Biochemist: The target is an 8-oxo-dGTP diphosphatase from Cytophagales: MLEVTCAVIIQNGQLLAAQRKENDRHPLKWELPGGKVEAGESYAECVQRELKEELDIQVVVVSQLNHSIHSYPDLTLKLIPLQCEIVGGTPKALIHKTICWIKMKEIWSLDWAEADIPILKSYVELQA

The starting binder is a nanobody, with both chains numbered sequentially: QVQLQESGGGLVQPGGSLRLSCAASGDISSFRRGGWYRQSPGKQRELVATISVNGDTRHVYSVKGRFTISRENAKNAWYLQMNSLKPEDTGVYYCHARIGRIDESWGQGTQVTVSS

Computed backbone of the complex, before any changes:
Amino acid sequence: MLEVTCAVIIQNGQLLAAQRKENDRHPLKWELPGGKVEAGESYAECVQRELKEELDIQVVVVSQLNHSIHSYPDLTLKLIPLQCEIVGGTPKALIHKTICWIKMKEIWSLDWAEADIPILKSYVELQA
Amino acid sequence: QVQLQESGGGLVQPGGSLRLSCAASGDISSFRRGGWYRQSPGKQRELVATISVNGDTRHVYSVKGRFTISRENAKNAWYLQMNSLKPEDTGVYYCHARIGRIDESWGQGTQVTVSS
Repeated sequence: MLEVTCAVIIQNGQLLAAQRKENDRHPLKWELPGGKVEAGESYAECVQRELKEELDIQVVVVSQLNHSIHSYPDLTLKLIPLQCEIVGGTPKALIHKTICWIKMKEIWSLDWAEADIPILKSYVELQA
Repeated sequence: QVQLQESGGGLVQPGGSLRLSCAASGDISSFRRGGWYRQSPGKQRELVATISVNGDTRHVYSVKGRFTISRENAKNAWYLQMNSLKPEDTGVYYCHARIGRIDESWGQGTQVTVSS
């Protein structure tokens, strides 16, 4: 089972979302930024490292949200969402096609990666 | 698909130096991070160093100050400069690439032997 962190970052009622490139796995899908937990990393260390590498931002982890488990034909993914706050930098799309801030009520207009959908549904329910 | 090829391993005396090279070929547009891992006899493969797309580097504590990872963007290659080598650095060194959020690629490995 592959462990992957992702970041839920809200500013001014808007969620930070990132779009995959054309030649990525499931091309052009939108994802919460994050990546694979490496040996010896905590989830907080992982998401902080990934956000620095992918978006050139510094974050602090506020809380861990409920994870999802998603099965692809070739692997099983545990996606661990962490609610984060930006404490330094402004997000830049260093490895994504584009990034955007999207209003929470409009998030379903984006074509999300399948693994991210349960995370977002659970988060929306908690905020209702 | 991304393919990785290591070079630069060999036999060296304690205190010596080696430079490992990793060349990446294939579709590297989703490349997120390059790295080096090593596996000593009877042990599990362990991280040595990583370098991100923006040039940030990380080194494990046991090699900090002795090993330096670097990257040449134009050649799609990254390197591990290994100085002040010790017998405990002996092992098979693998280059590694993180591709997209979840995918990875590994080289076949190159032997480094530090012996007097």

What is the site like?

Structural biologist: The target presents acidic helix residues E50, E53 and E54, charged strand residues R20, E31 and K36, and loops bearing K21, N23, D24, R25, L94 and I95. All structures and outcomes here are computed predictions, unchecked by experiment.

Biochemist: In the first trial, would R101->P in CDR3 bind more weakly or more strongly?

Structural biologist: More weakly, the prediction says. Arginine forms salt bridges with target E31 and D116, packs against V4 and hydrogen-bonds to the L32 backbone. Proline offers only a backbone hydrogen bond with target K36, probably too little compensation.

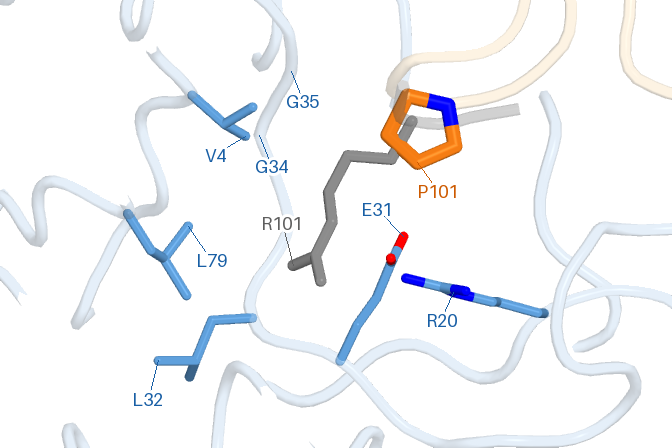
R101->P near target V4, E31 and L32, with the old side chain gray, the new orange and the target's residues blue. Throughout, dashed lines are the polar contacts of just the one model drawn; only those that persist from model to model count as bonds in the text.

Biochemist: Does F31->H in CDR1 make a better binder?

Structural biologist: No, they are predicted to be on par. Either ring only grazes target I95. We keep the starting design.

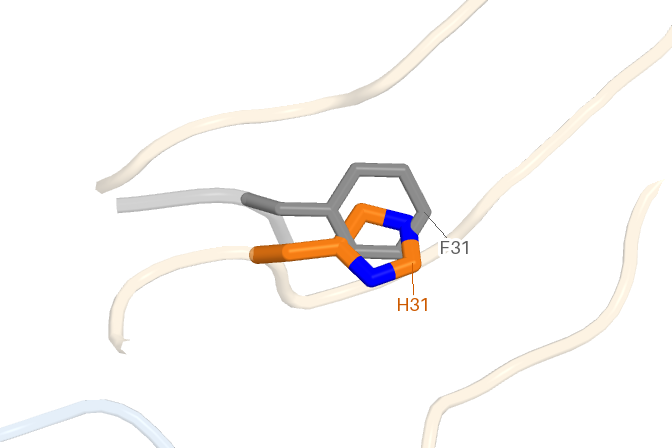
F31->H, with no target residue close enough to be drawn.

Biochemist: How does G100->R in CDR3 look?

Structural biologist: Poor; predicted binding deteriorates. Glycine merely brushes target D24, whereas arginine packs against D24 and R25. Binder E104 loses its salt bridge to target K36, so the addition may unsettle the loop.

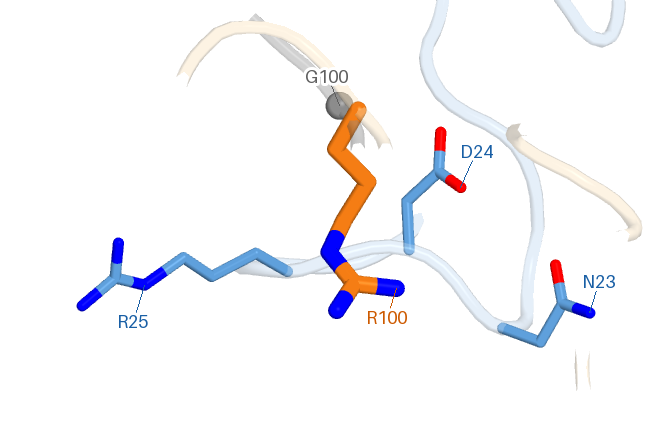
R100 replacing glycine beside target N23, D24 and R25.

Biochemist: Is R32->K in CDR1 worth synthesizing for tighter binding?

Structural biologist: Likely so; it is predicted to bind better. Arginine pairs with target D24, E31 and E54. Lysine pairs with E50 and E54, retaining contact with I95 and the G34 backbone. Its compact charged tip may suit the acidic helix better. This becomes the best design so far.

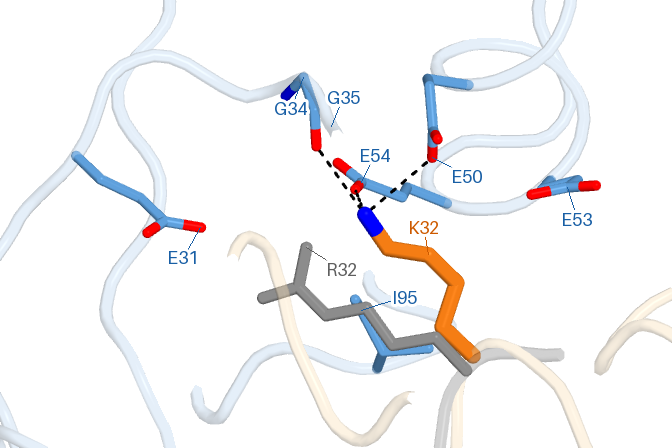
R32->K among target E31, G34, E50 and E54.

Biochemist: Is S29->L/R98->D, spanning CDR1 and CDR3, harmful or helpful?

Structural biologist: Roughly neutral in the model, so we leave it. Serine has no stable contact here, and leucine only skims target L94. At binder position 98, aspartate turns a like-charge encounter with target K36 into a salt bridge, but sits near acidic E50 and E53. Those effects may cancel.

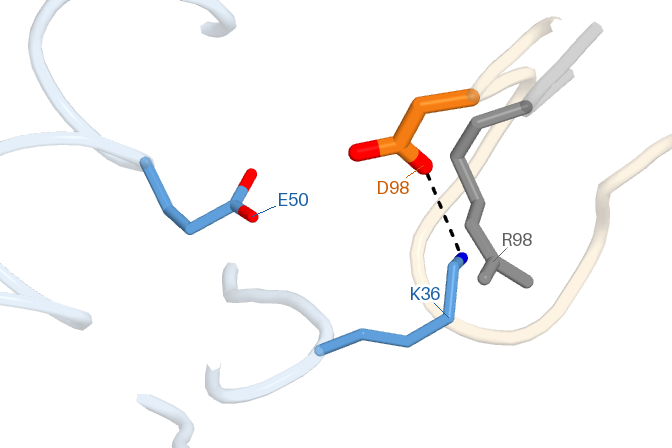
R98->D beside target K36 and E50.

Biochemist: Does K32->N outperform the best design so far?

Structural biologist: No, it is predicted to underperform. Asparagine hydrogen-bonds to target E54 and touches I95, but cannot replace lysine's salt bridges to E50 and E54. That suggests the charge matters.

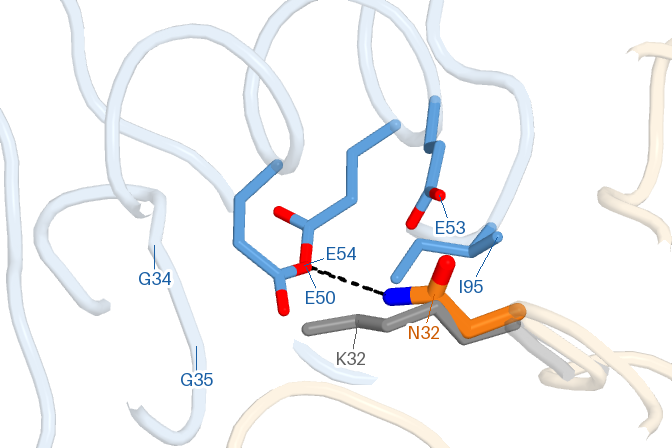
K32->N facing target E50, E54 and I95.

Biochemist: Would S30->L/S52->W, in CDR1 and CDR2, weaken or strengthen binding?

Structural biologist: Weaken it, by prediction. Like the serines, leucine still contacts target K21 and tryptophan target E53, while binder R33 loses its salt bridge to target E50. The bulk gains little, though neither mutation can be blamed individually.

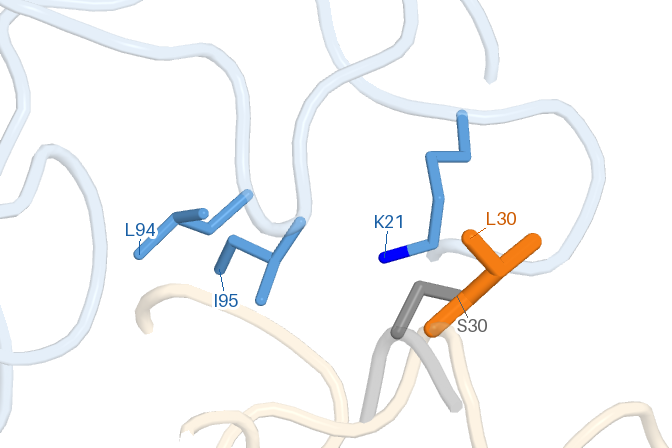
S30->L near target K21, L94 and I95.

Biochemist: Is the S30->T version a better binder?

Structural biologist: No, the model puts them level. Threonine keeps serine's packing against target K21 without the hydrogen bond, which therefore seems dispensable. Serine stays.

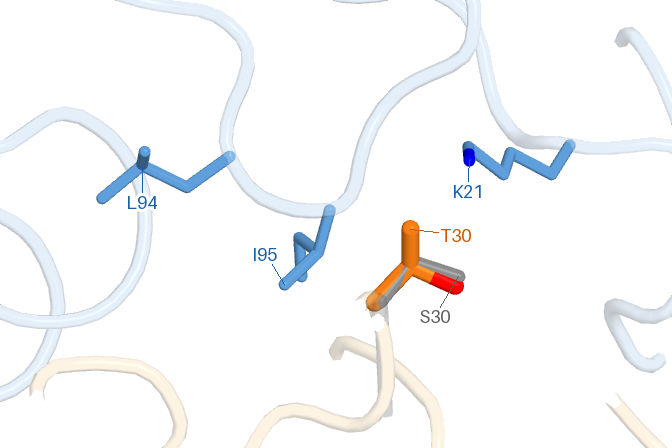
S30->T beside target K21, L94 and I95.

Biochemist: How does G100->K look for binding?

Structural biologist: Unfavorable; computed binding declines. Glycine here grazes target I95, while lysine packs against D24 without a salt bridge, and binder R101 loses its packing on target G34. As with arginine, a long positive side chain seems unsuitable.

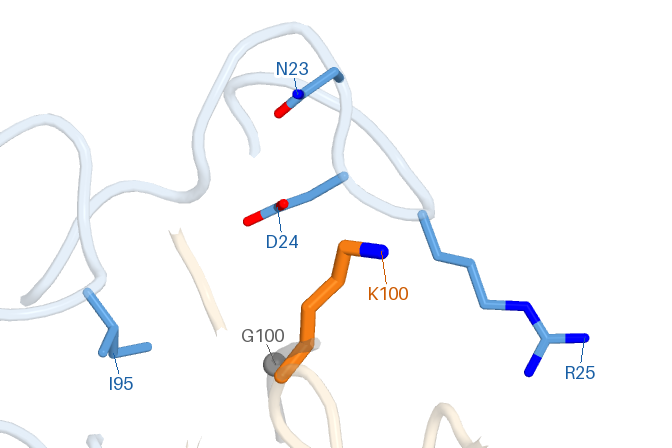
G100->K near target D24, R25 and I95.

Biochemist: Is F31->W/K32->T worth making?

Structural biologist: No, it is expected to bind worse. Tryptophan, like phenylalanine, hardly meets the target. Threonine packs against target E54 and I95 but forfeits lysine's salt bridges. That echoes the asparagine trial, although tryptophan could contribute.

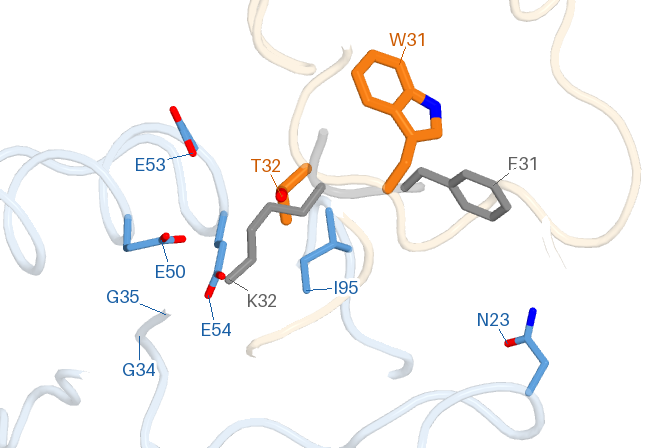
F31->W/K32->T near target N23, E50, E54 and I95.

Biochemist: Does D103->L in CDR3 help or harm the complex?

Structural biologist: Neither, in the prediction. Aspartate hydrogen-bonds to the target's R25 backbone but lies near like-charged D24. Leucine gives up both and just brushes N23, plausibly an even trade. We retain aspartate.

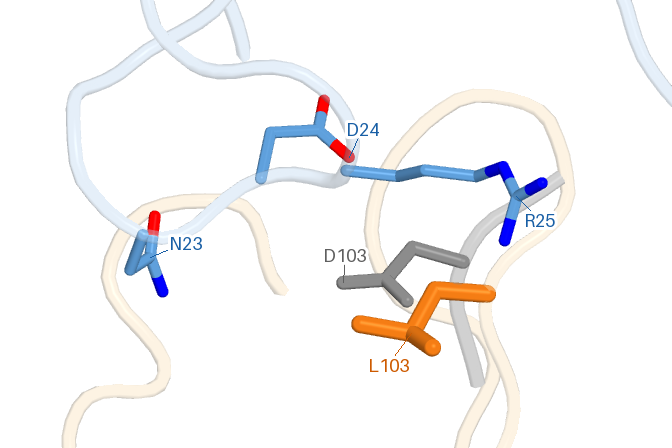
D103->L beside target N23, D24 and R25.

Biochemist: Is it fair to say F31->V outperforms the best design so far?

Structural biologist: Yes, it does in the model. Phenylalanine grazes target N23 and I95, and valine only I95, so direct contacts don't explain it. Binder D27 and S29 gain hydrogen bonds to target N23 and K21, but these also appear in poorer variants. We carry V31 forward with K32.

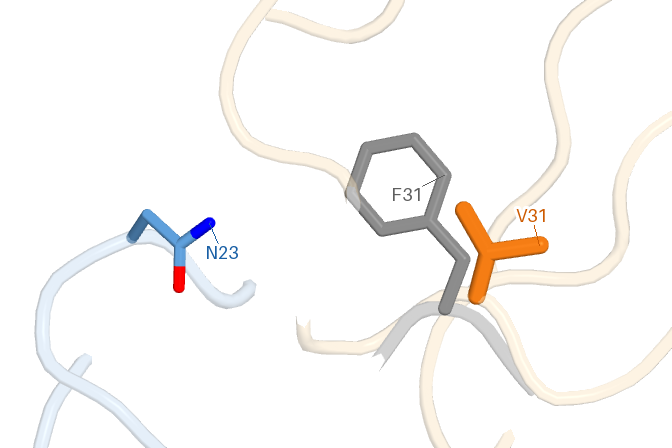
F31->V near target N23.

Biochemist: Would G100->F bind more weakly or more strongly?

Structural biologist: Probably neither; the predictions are roughly equal. Where glycine scarcely touches, the ring packs against target R20, D24, I95 and H96, but binder R101 loses packing on target E31. Bulk alone, then, seems not to explain the arginine and lysine results. Glycine stays.

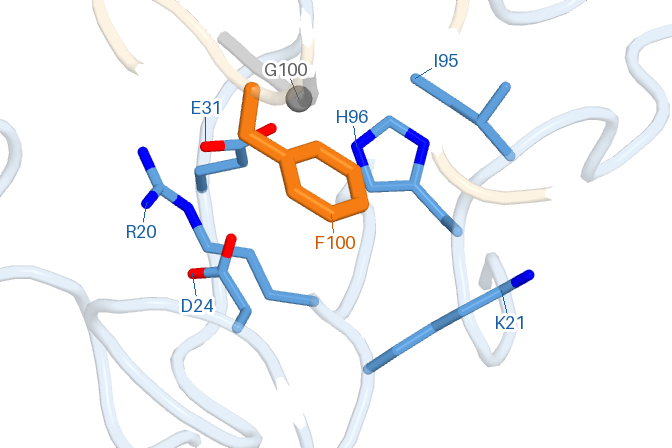
G100->F among target R20, D24, I95 and H96.

Biochemist: Does R33->Y/R101->G, in CDR1 and CDR3, give a better binder?

Structural biologist: No, a far poorer one by prediction, with no reliable pose to inspect. It removes binder R33's salt bridges to target E38, E50 and E53, and binder R101's to target E31 and D116. Both are probably anchors, but this trial cannot apportion the loss.

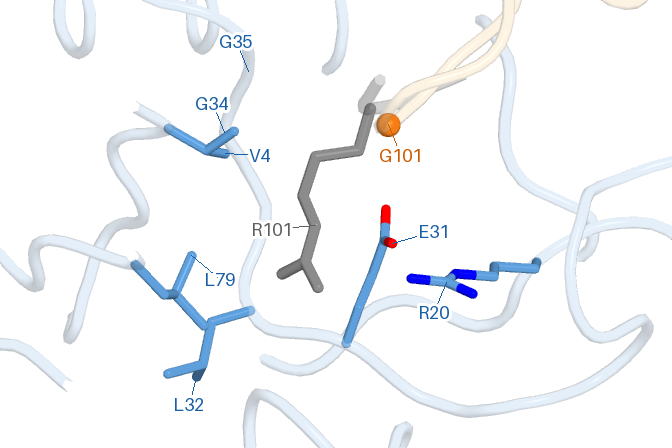
R101->G laid onto the earlier design's pose, near target V4, E31 and L32.

Biochemist: How does V31->L/V53->S, in CDR1 and CDR2, look?

Structural biologist: Very poor; predicted binding falls sharply. Leucine grazes target I95 as valine does, and serine turns a light touch on target E53 into a hydrogen bond to its backbone. Binder D27 and S29 lose their bonds to target N23 and K21, but the contacts hardly explain so large a drop.

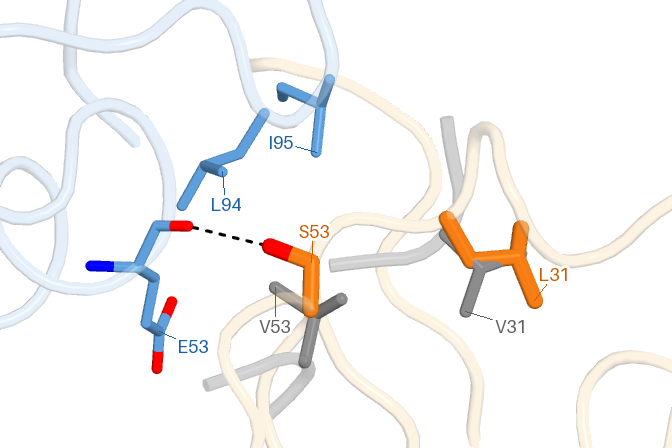
V31->L/V53->S near target E53, L94 and I95.

Biochemist: Is S52->L/V53->A in CDR2 worth synthesizing?

Structural biologist: Likely yes; modelled binding improves. Leucine keeps serine's packing on target E53 without its hydrogen bond. Valine only brushes that glutamate, while alanine also skims target L94 and I95. Binder N54 gains a hydrogen bond to target D56 and packing on L94, so the pair may seat CDR2 better. Both join the best design so far.

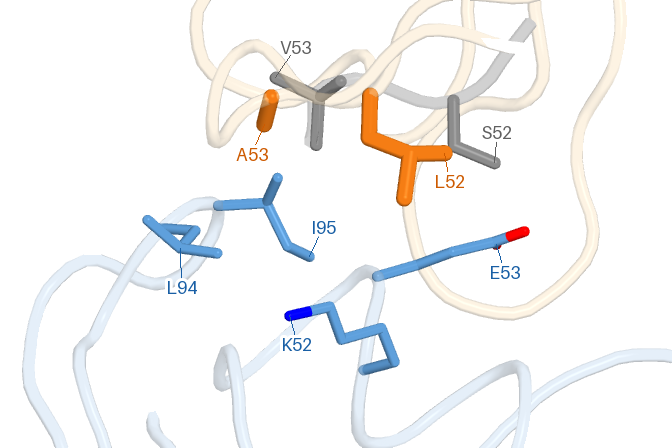
S52->L/V53->A near target K52, E53, L94 and I95.

Biochemist: Is A53->S harmful or helpful?

Structural biologist: Harmful, according to the prediction. Serine makes the same faint contacts as alanine with target E53, L94 and I95, while binder N54 loses packing on target D56. A hydroxyl may be unwelcome beside that hydrophobic pair.

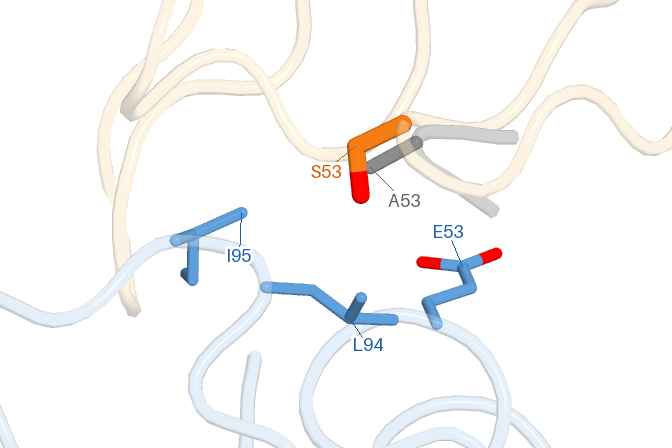
A53->S beside target E53, L94 and I95.

Biochemist: Does S29->D outperform the best design so far?

Structural biologist: No, it is predicted to do far worse. Serine here hydrogen-bonds to target K21, whereas aspartate only grazes N23. The pose shifts, and binder K32 trades target E50 and E54 for D24. Since leucine was tolerated alongside R98->D, the negative charge may be the problem.

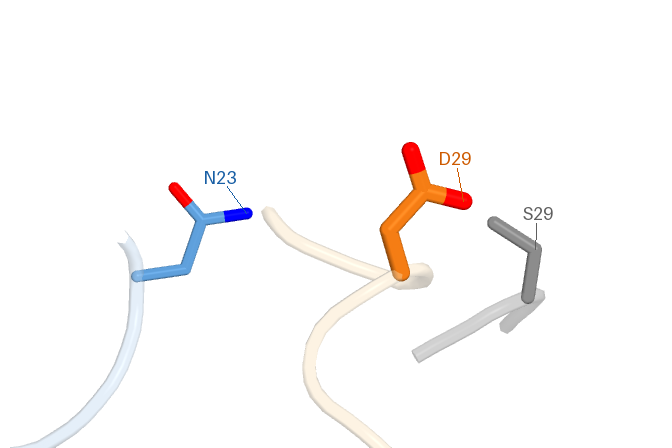
S29->D near target N23, with the old binder laid onto the new pose.

Biochemist: Which design is best overall?

Structural biologist: The one carrying F31->V/R32->K/S52->L/V53->A, predicted to bind far better than the start, with a confidently modelled interface: QVQLQESGGGLVQPGGSLRLSCAASGDISSVKRGGWYRQSPGKQRELVATILANGDTRHVYSVKGRFTISRENAKNAWYLQMNSLKPEDTGVYYCHARIGRIDESWGQGTQVTVSS

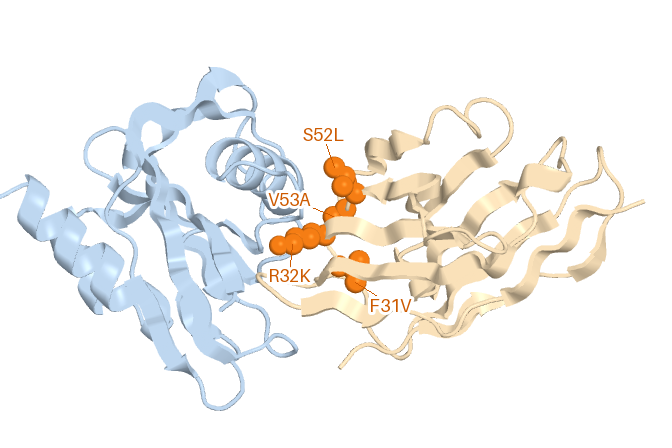
The final complex, target pale blue and binder pale orange, with side chains that differ from the start as orange spheres.

Biochemist: So what does this target want from a binder?

Structural biologist: The predictions favor positive side chains meeting its acidic groups: binder K32 against target E50 and E54, R33 against E38 and E53, and R101 against E31 and D116. Around these, binder I102 packs against target L2 and L75, while binder D56 and E104 pair with target K52 and K36.

They also favor valine at binder position 31, and leucine at 52 together with alanine at 53. Binder positions 30 and 103 tolerate some change. They argue against neutralizing binder position 32, removing R101, or placing a long positive side chain at 100, serine at 53 or aspartate at 29.